Interviewer: What is the target?

Designer: An enoyl-CoA hydratase/isomerase family protein from an unclassified Streptomyces, possibly just one domain of it. The binder is a 76-residue minibinder. All structures and binding outcomes here are computed, not measured.

Interviewer: The target sequence is: MDAREAEATKSPWPSTCATPAARKRIFCQPEVAIGIVPGGGGSDRLARLLGRDRALEAVLTSQDYDAERAEQYGWVTRAVPDAELDDFVDGVAARIASFDKESVLGARAQINRSTLPPVADLRASWAEFVDSVTWQGFQARVP

The starting binder is: DRRERARRLFFEGLRLMDEFLEEFIFAGDDDDRAEALDILGSFASRLVRAYFDGVSEEELREVIREVKSLIREARQ

What does the site look like?

Designer: It is largely helical. The binder's first helix lies along target Trp126, Phe129 and Val133. Its second runs from target Asn112 and Leu116, past Arg45, to a mostly nonpolar patch around Ile34, Phe138 and Val142. This starting binder is the current lead.

Interviewer: How would you tag the binder mutations Phe11Val + Phe52Glu: better, worse or tie?

Designer: A predicted tie, so the lead stands. Val11 no longer reaches target Val133. Glu52 keeps target Phe138 and Arg141 but gives up Ile34, Val142 and Pro143. Binder Val48 now touches Phe138, which may offset some of the loss.

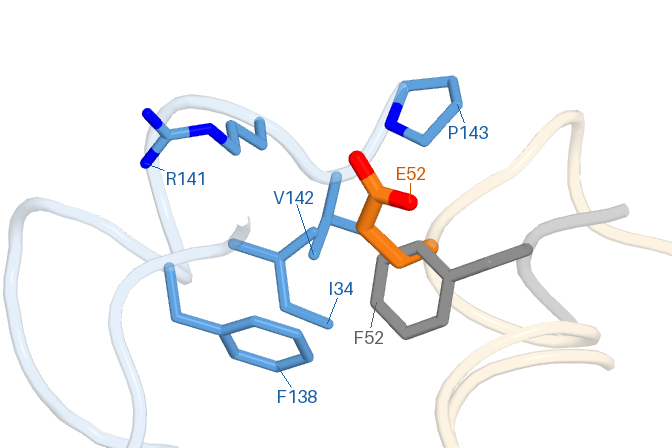
Phe52Glu near target Ile34, Phe138 and Arg141, with the old side chain gray, the new one orange and target residues blue. The close-ups each come from a single predicted structure, whose polar contacts are dashed; the discussion ignores those that don't recur across predictions.

Interviewer: Does Ala34Ile + Tyr51His weaken the interaction?

Designer: No, it is essentially unaffected in the prediction, and neither mutation stays. In the second helix, Ile34 keeps target Leu116 and adds Asn112, but loses the backbone hydrogen bond to Arg45. His51 retains target Val142 while trading Pro143 for Phe138. The exchanges seem to balance.

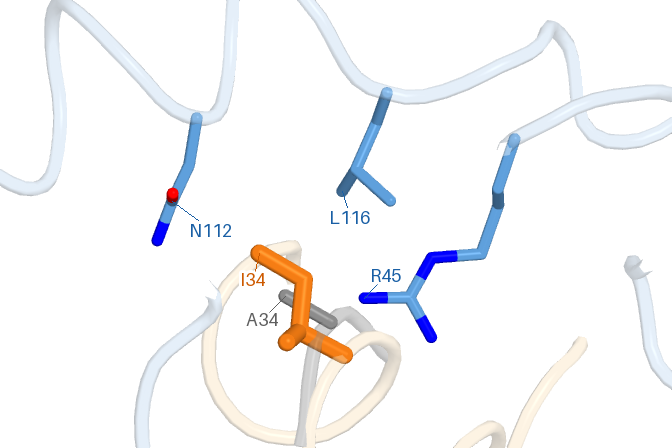
Ala34Ile with target Arg45, Asn112 and Leu116.

Interviewer: Does Ala34Glu + Glu35Arg bind more tightly than the current lead?

Designer: No, predicted binding is weaker, so both are dropped. Glu34 replaces the backbone bond to target Arg45 with a salt bridge, while position 35 has no lasting contact either way. Binder Asp31 loses target Ala109, but the contacts don't clearly explain the decline.

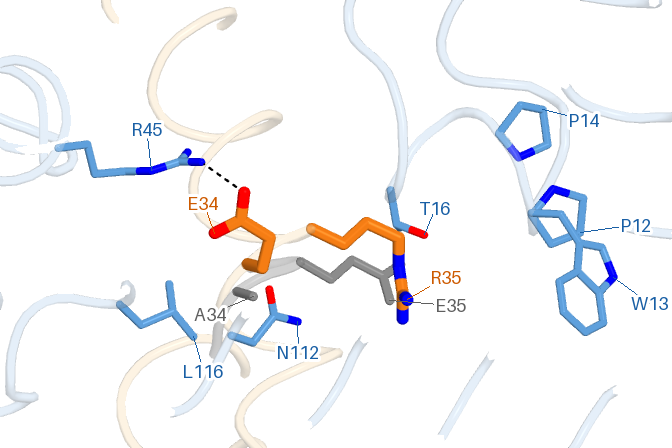
Ala34Glu + Glu35Arg with target Trp13, Arg45, Asn112 and Leu116.

Interviewer: Does Arg7Val + Glu22Tyr + Arg33Leu improve binding?

Designer: No, it makes modelled binding worse and is discarded. Tyr22, in the first helix, cannot make the glutamate's salt bridge to target Arg123. Leu33 keeps target Leu122 but loses Val119, and position 7 holds no contact before or after. The missing charge pair is a plausible cause, though it isn't isolated.

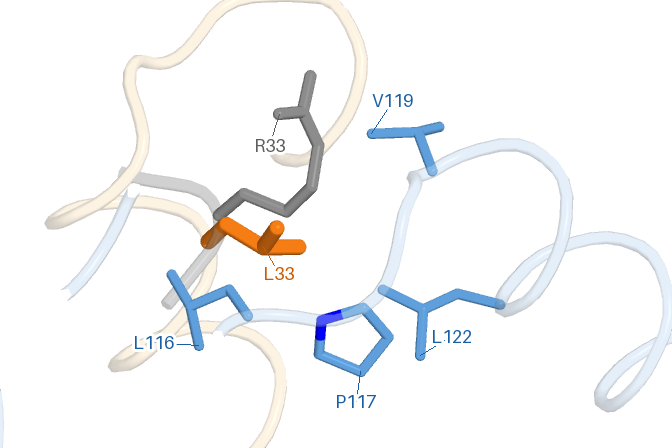
Arg33Leu with target Leu116, Val119 and Leu122.

Interviewer: Does Asp32Ala make the association less stable?

Designer: No, computed stability is about the same. Neither side chain at this second-helix position engages the target consistently, so the charge probably matters little. Asp32 stays.

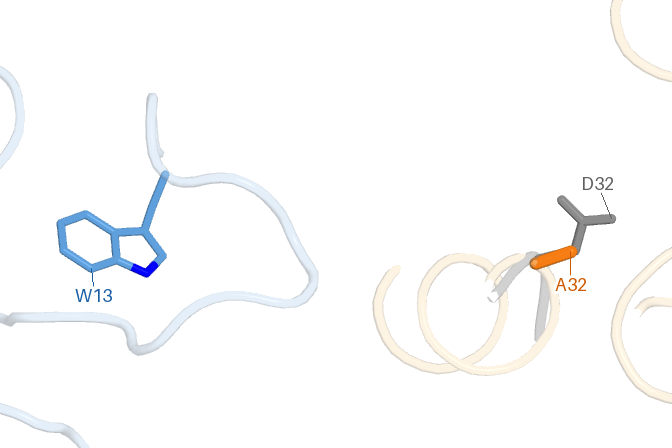
Asp32Ala near target Trp13.

Interviewer: Is Phe52Glu alone better, worse or a tie?

Designer: A tie in the prediction, and it isn't kept. Glutamate still lies against target Ile34 and Phe138, but loses Arg141, Val142 and Pro143. Apparently the aromatic ring isn't essential at this end of the second helix.

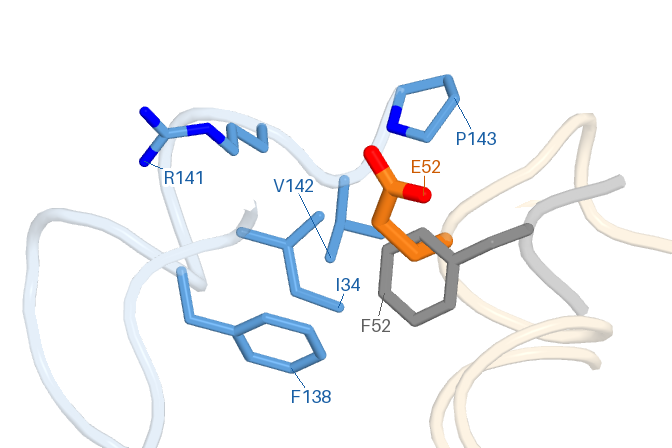
Phe52Glu with target Ile34, Phe138, Arg141, Val142 and Pro143.

Interviewer: Does Phe26Tyr + Asp31Gln + Leu37Asp weaken the interaction?

Designer: No, the model leaves it essentially unaffected, and the lead is unchanged. Tyr26 keeps the phenylalanine's partners. Gln31 loses target Ala109 but hydrogen-bonds to Arg108 as well as Asn112. Asp37 gives up target Leu122 and forms a salt bridge with Arg45, while binder Ala34 loses its bond to that arginine. Polar gains may be cancelling the losses.

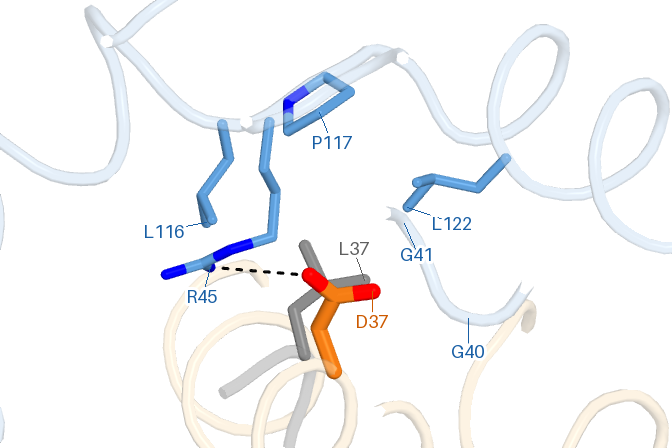
Leu37Asp with target Arg45, Leu116 and Leu122.

Interviewer: Does the Leu16Val variant bind more tightly?

Designer: Yes, it is predicted to, and it becomes the current lead. Neither residue at this first-helix position has a stable target contact, and binder Phe10 actually loses target Phe138. The contacts don't explain the gain, though a change in how the binder's helices sit together is conceivable.

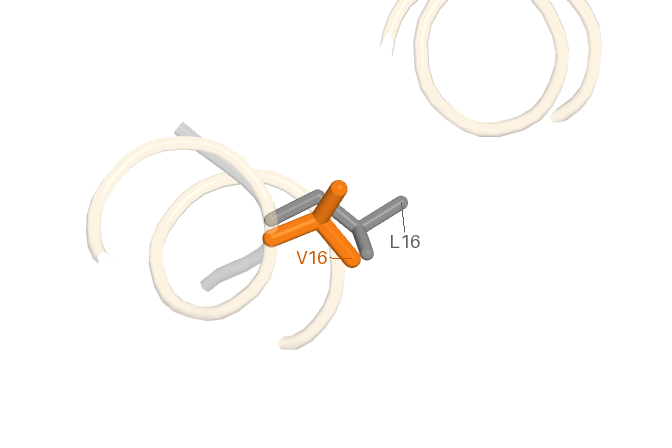
Leu16Val, with no target residue near enough to be drawn.

Interviewer: Does Met17Leu + Gly41Tyr + Ser45Met improve binding?

Designer: Yes, by the prediction, and all three are carried forward. Leu17 touches target Trp126, as methionine did. In the second helix, binder Gly41 only grazed target Gly40, whereas Tyr41 rests against Gly40 and Gly42 and hydrogen-bonds to Gln29 and Glu31. Target glycines leave room for a ring, and the hydroxyl suits polar neighbors. Met45 reaches target Pro30 and Glu31, where serine had no steady partner. Binder Ala44 also gains target Phe129, and Phe10 and Val48 meet Phe138. The enlarged interface probably helps, but no single mutation can take the credit.

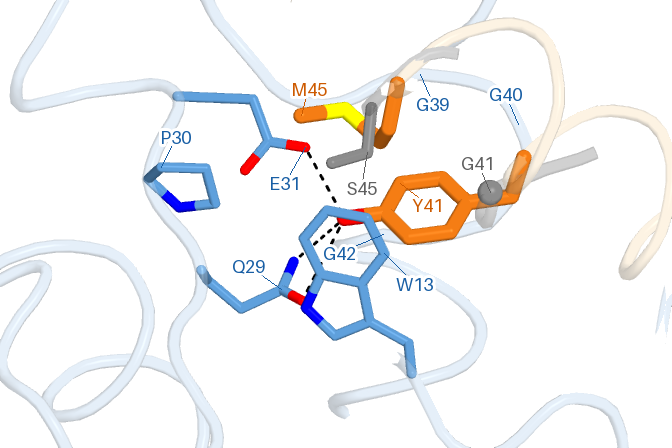
Gly41Tyr + Ser45Met with target Gln29, Pro30, Glu31, Gly40 and Gly42.

Interviewer: Does Leu21Phe make the association less stable?

Designer: No, predicted stability is about the same, so Leu21 remains. The ring keeps leucine's contact with target Trp126 and extends to Leu122 and Arg123. Touching more residues need not help, and leucine may already cover what matters.

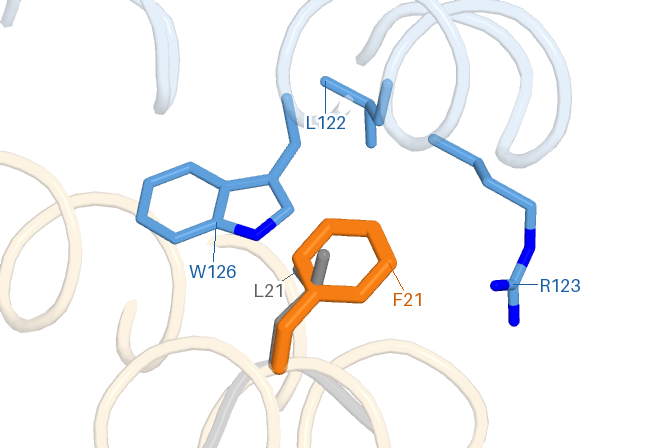
Leu21Phe with target Leu122, Arg123 and Trp126.

Interviewer: Which tag fits Asp18Thr + Phe52Leu: better, worse or tie?

Designer: Better, as computed, making this the current lead. Thr18 preserves aspartate's hydrogen bond to target Trp126, and Leu52 keeps the ring's contacts with target Ile34, Phe138, Arg141 and Val142. Unchanged partners leave the gain unexplained. A neutral side chain may be easier to bury beside the tryptophan, or leucine may fit its patch better, but this step can't separate those ideas.

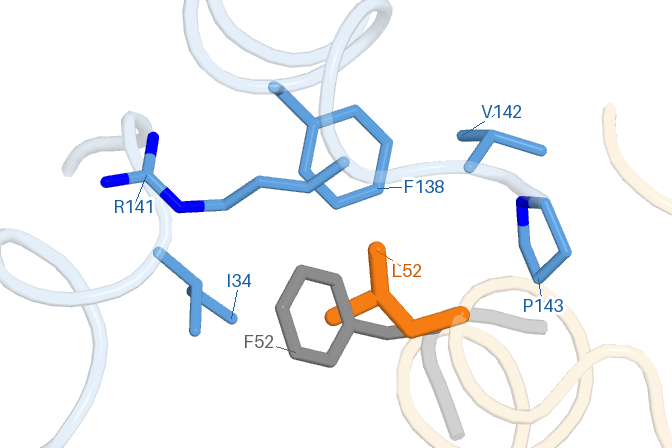
Phe52Leu with target Ile34, Phe138, Arg141 and Val142.

Interviewer: Does Leu14Ile + Leu21Phe + Ala34Glu weaken the interaction?

Designer: No, it is expected to be essentially unaffected, and none is adopted. Ile14 adds target Val130 to Phe129, Phe21 spreads as before, and Glu34 again pairs with target Arg45. Against that, binder Asp30 loses target Asn112 and Arg113, and Asp31 loses the salt bridge it has in the lead with target Arg108. Glu34 has now appeared in a predicted loss and a tie, so it isn't necessarily harmful.

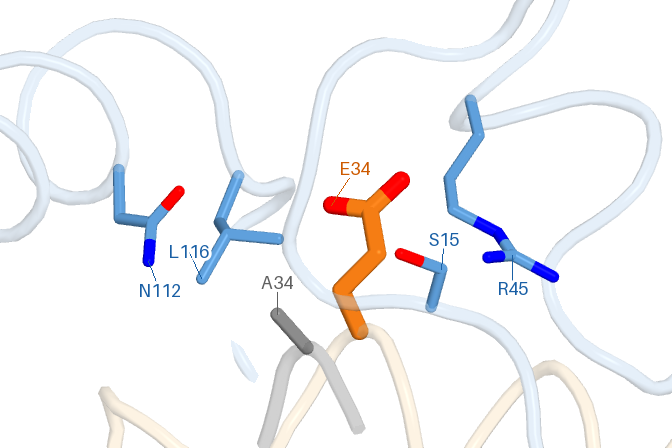
Ala34Glu with target Arg45, Asn112 and Leu116.

Interviewer: Does Leu21Phe + Arg49Tyr + Val55Leu bind more tightly than the current lead?

Designer: No, modelled binding is essentially unchanged, and the lead stays. Phe21 again broadens its contact, position 49 switches from target Asp2 to Pro30, and loop position 55 holds onto nothing with either residue. Binder Asp30 and Asp31 lose the same contacts as in the previous step, perhaps offsetting any gain.

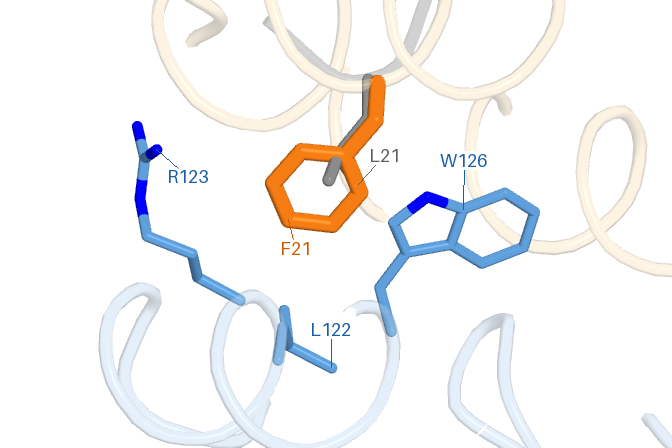
Leu21Phe beside target Leu122, Arg123 and Trp126.

Interviewer: Does Asp38Arg improve binding?

Designer: No, it's roughly neutral in the prediction and isn't retained. In the second helix, a salt bridge to target Arg45 gives way to two positive charges side by side. The binder shifts, and those Asp30 and Asp31 contacts go again, but its Leu14 gains target Val133 and its Phe26 gains Leu122 and Trp126. That nonpolar contact may compensate.

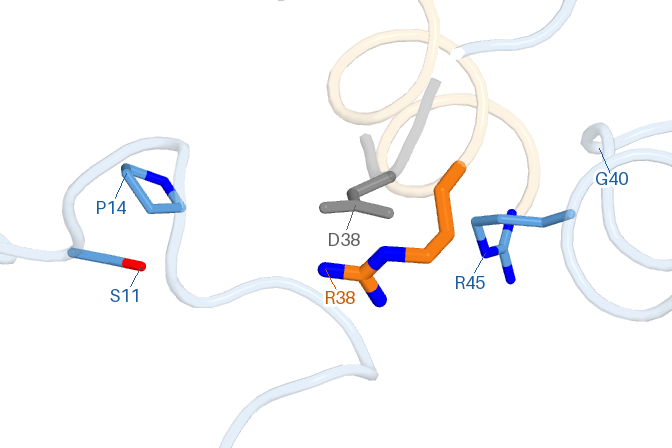
Asp38Arg with target Gly40 and Arg45.

Interviewer: Does Asp38Arg + Val55Leu make the association less stable?

Designer: No, expected stability is about the same, so neither is taken up. Arg38 again sits beside target Arg45, and the binder moves with the same gains and losses. Leu55 now reaches target Pro143, which valine didn't in the lead, with no evident benefit.

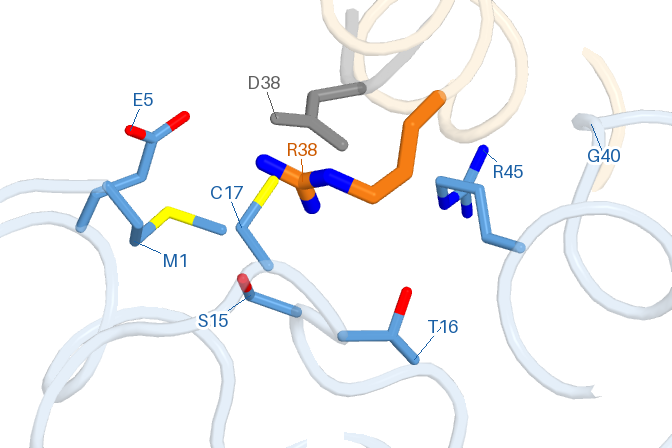
Asp38Arg near target Ser15, Gly40 and Arg45.

Interviewer: And Phe26Leu: better, worse or tie?

Designer: A computed tie, so Phe26 stays at the end of the first helix. The smaller leucine keeps target Arg123 but loses Val119, while binder Leu14 picks up target Val133. This position seems tolerant.

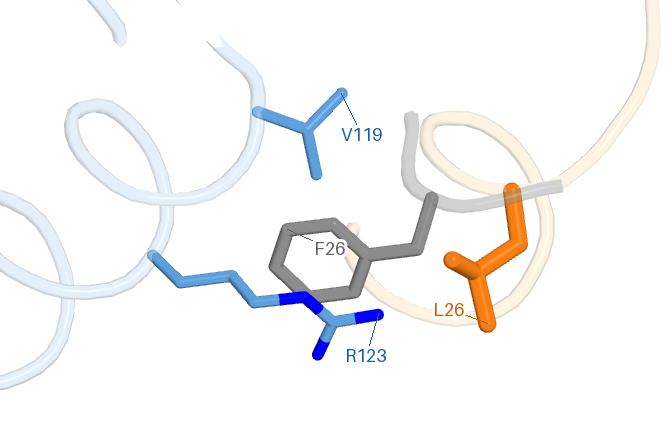
Phe26Leu with target Val119 and Arg123.

Interviewer: Which design is best overall?

Designer: The one carrying Leu16Val + Met17Leu + Asp18Thr + Gly41Tyr + Ser45Met + Phe52Leu. It is predicted to bind far better than the start, and its interface is modelled with confidence.

Its sequence is: DRRERARRLFFEGLRVLTEFLEEFIFAGDDDDRAEALDILYSFAMRLVRAYLDGVSEEELREVIREVKSLIREARQ

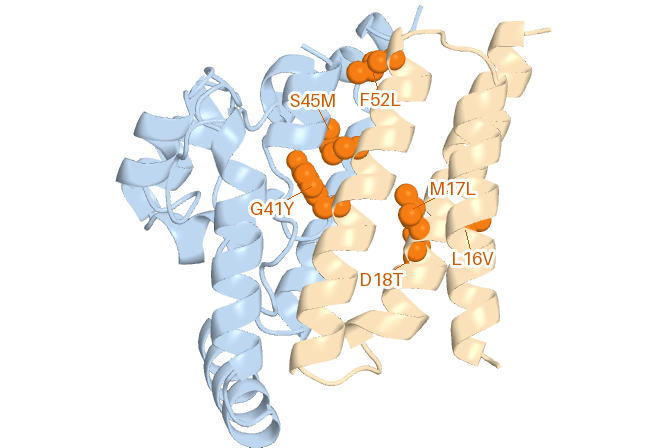
The final complex, with the target pale blue, the binder pale orange and side chains that differ from the start as orange spheres.

Interviewer: So what does this target want from a binder?

Designer: The predictions favor a nonpolar face along target Trp126, Phe129, Val133 and Phe138, supplied by binder Phe10, Phe11, Leu14, Leu17, Leu21, Leu40, Ala44 and Val48, with Thr18 hydrogen-bonding to the tryptophan. Leucine suffices at binder position 52, and a ring at 21 adds no evident benefit.

They also favor, as a group with Leu17, larger side chains at binder positions 41 and 45: a tyrosine that covers the target's glycines and bonds to Gln29 and Glu31, with a methionine alongside. Val16 helps predicted binding without a lasting target contact.

Acidic binder residues meet the target's arginines: Glu22 with Arg123, Asp31 with Arg108 and Asp38 with Arg45. The last two pairs can be lost when other contacts form, and extra acids near Arg45 bring no predicted gain in the combinations tried. The things to avoid are Ala34Glu together with Glu35Arg, and the combination that removes Glu22 along with Arg7 and Arg33.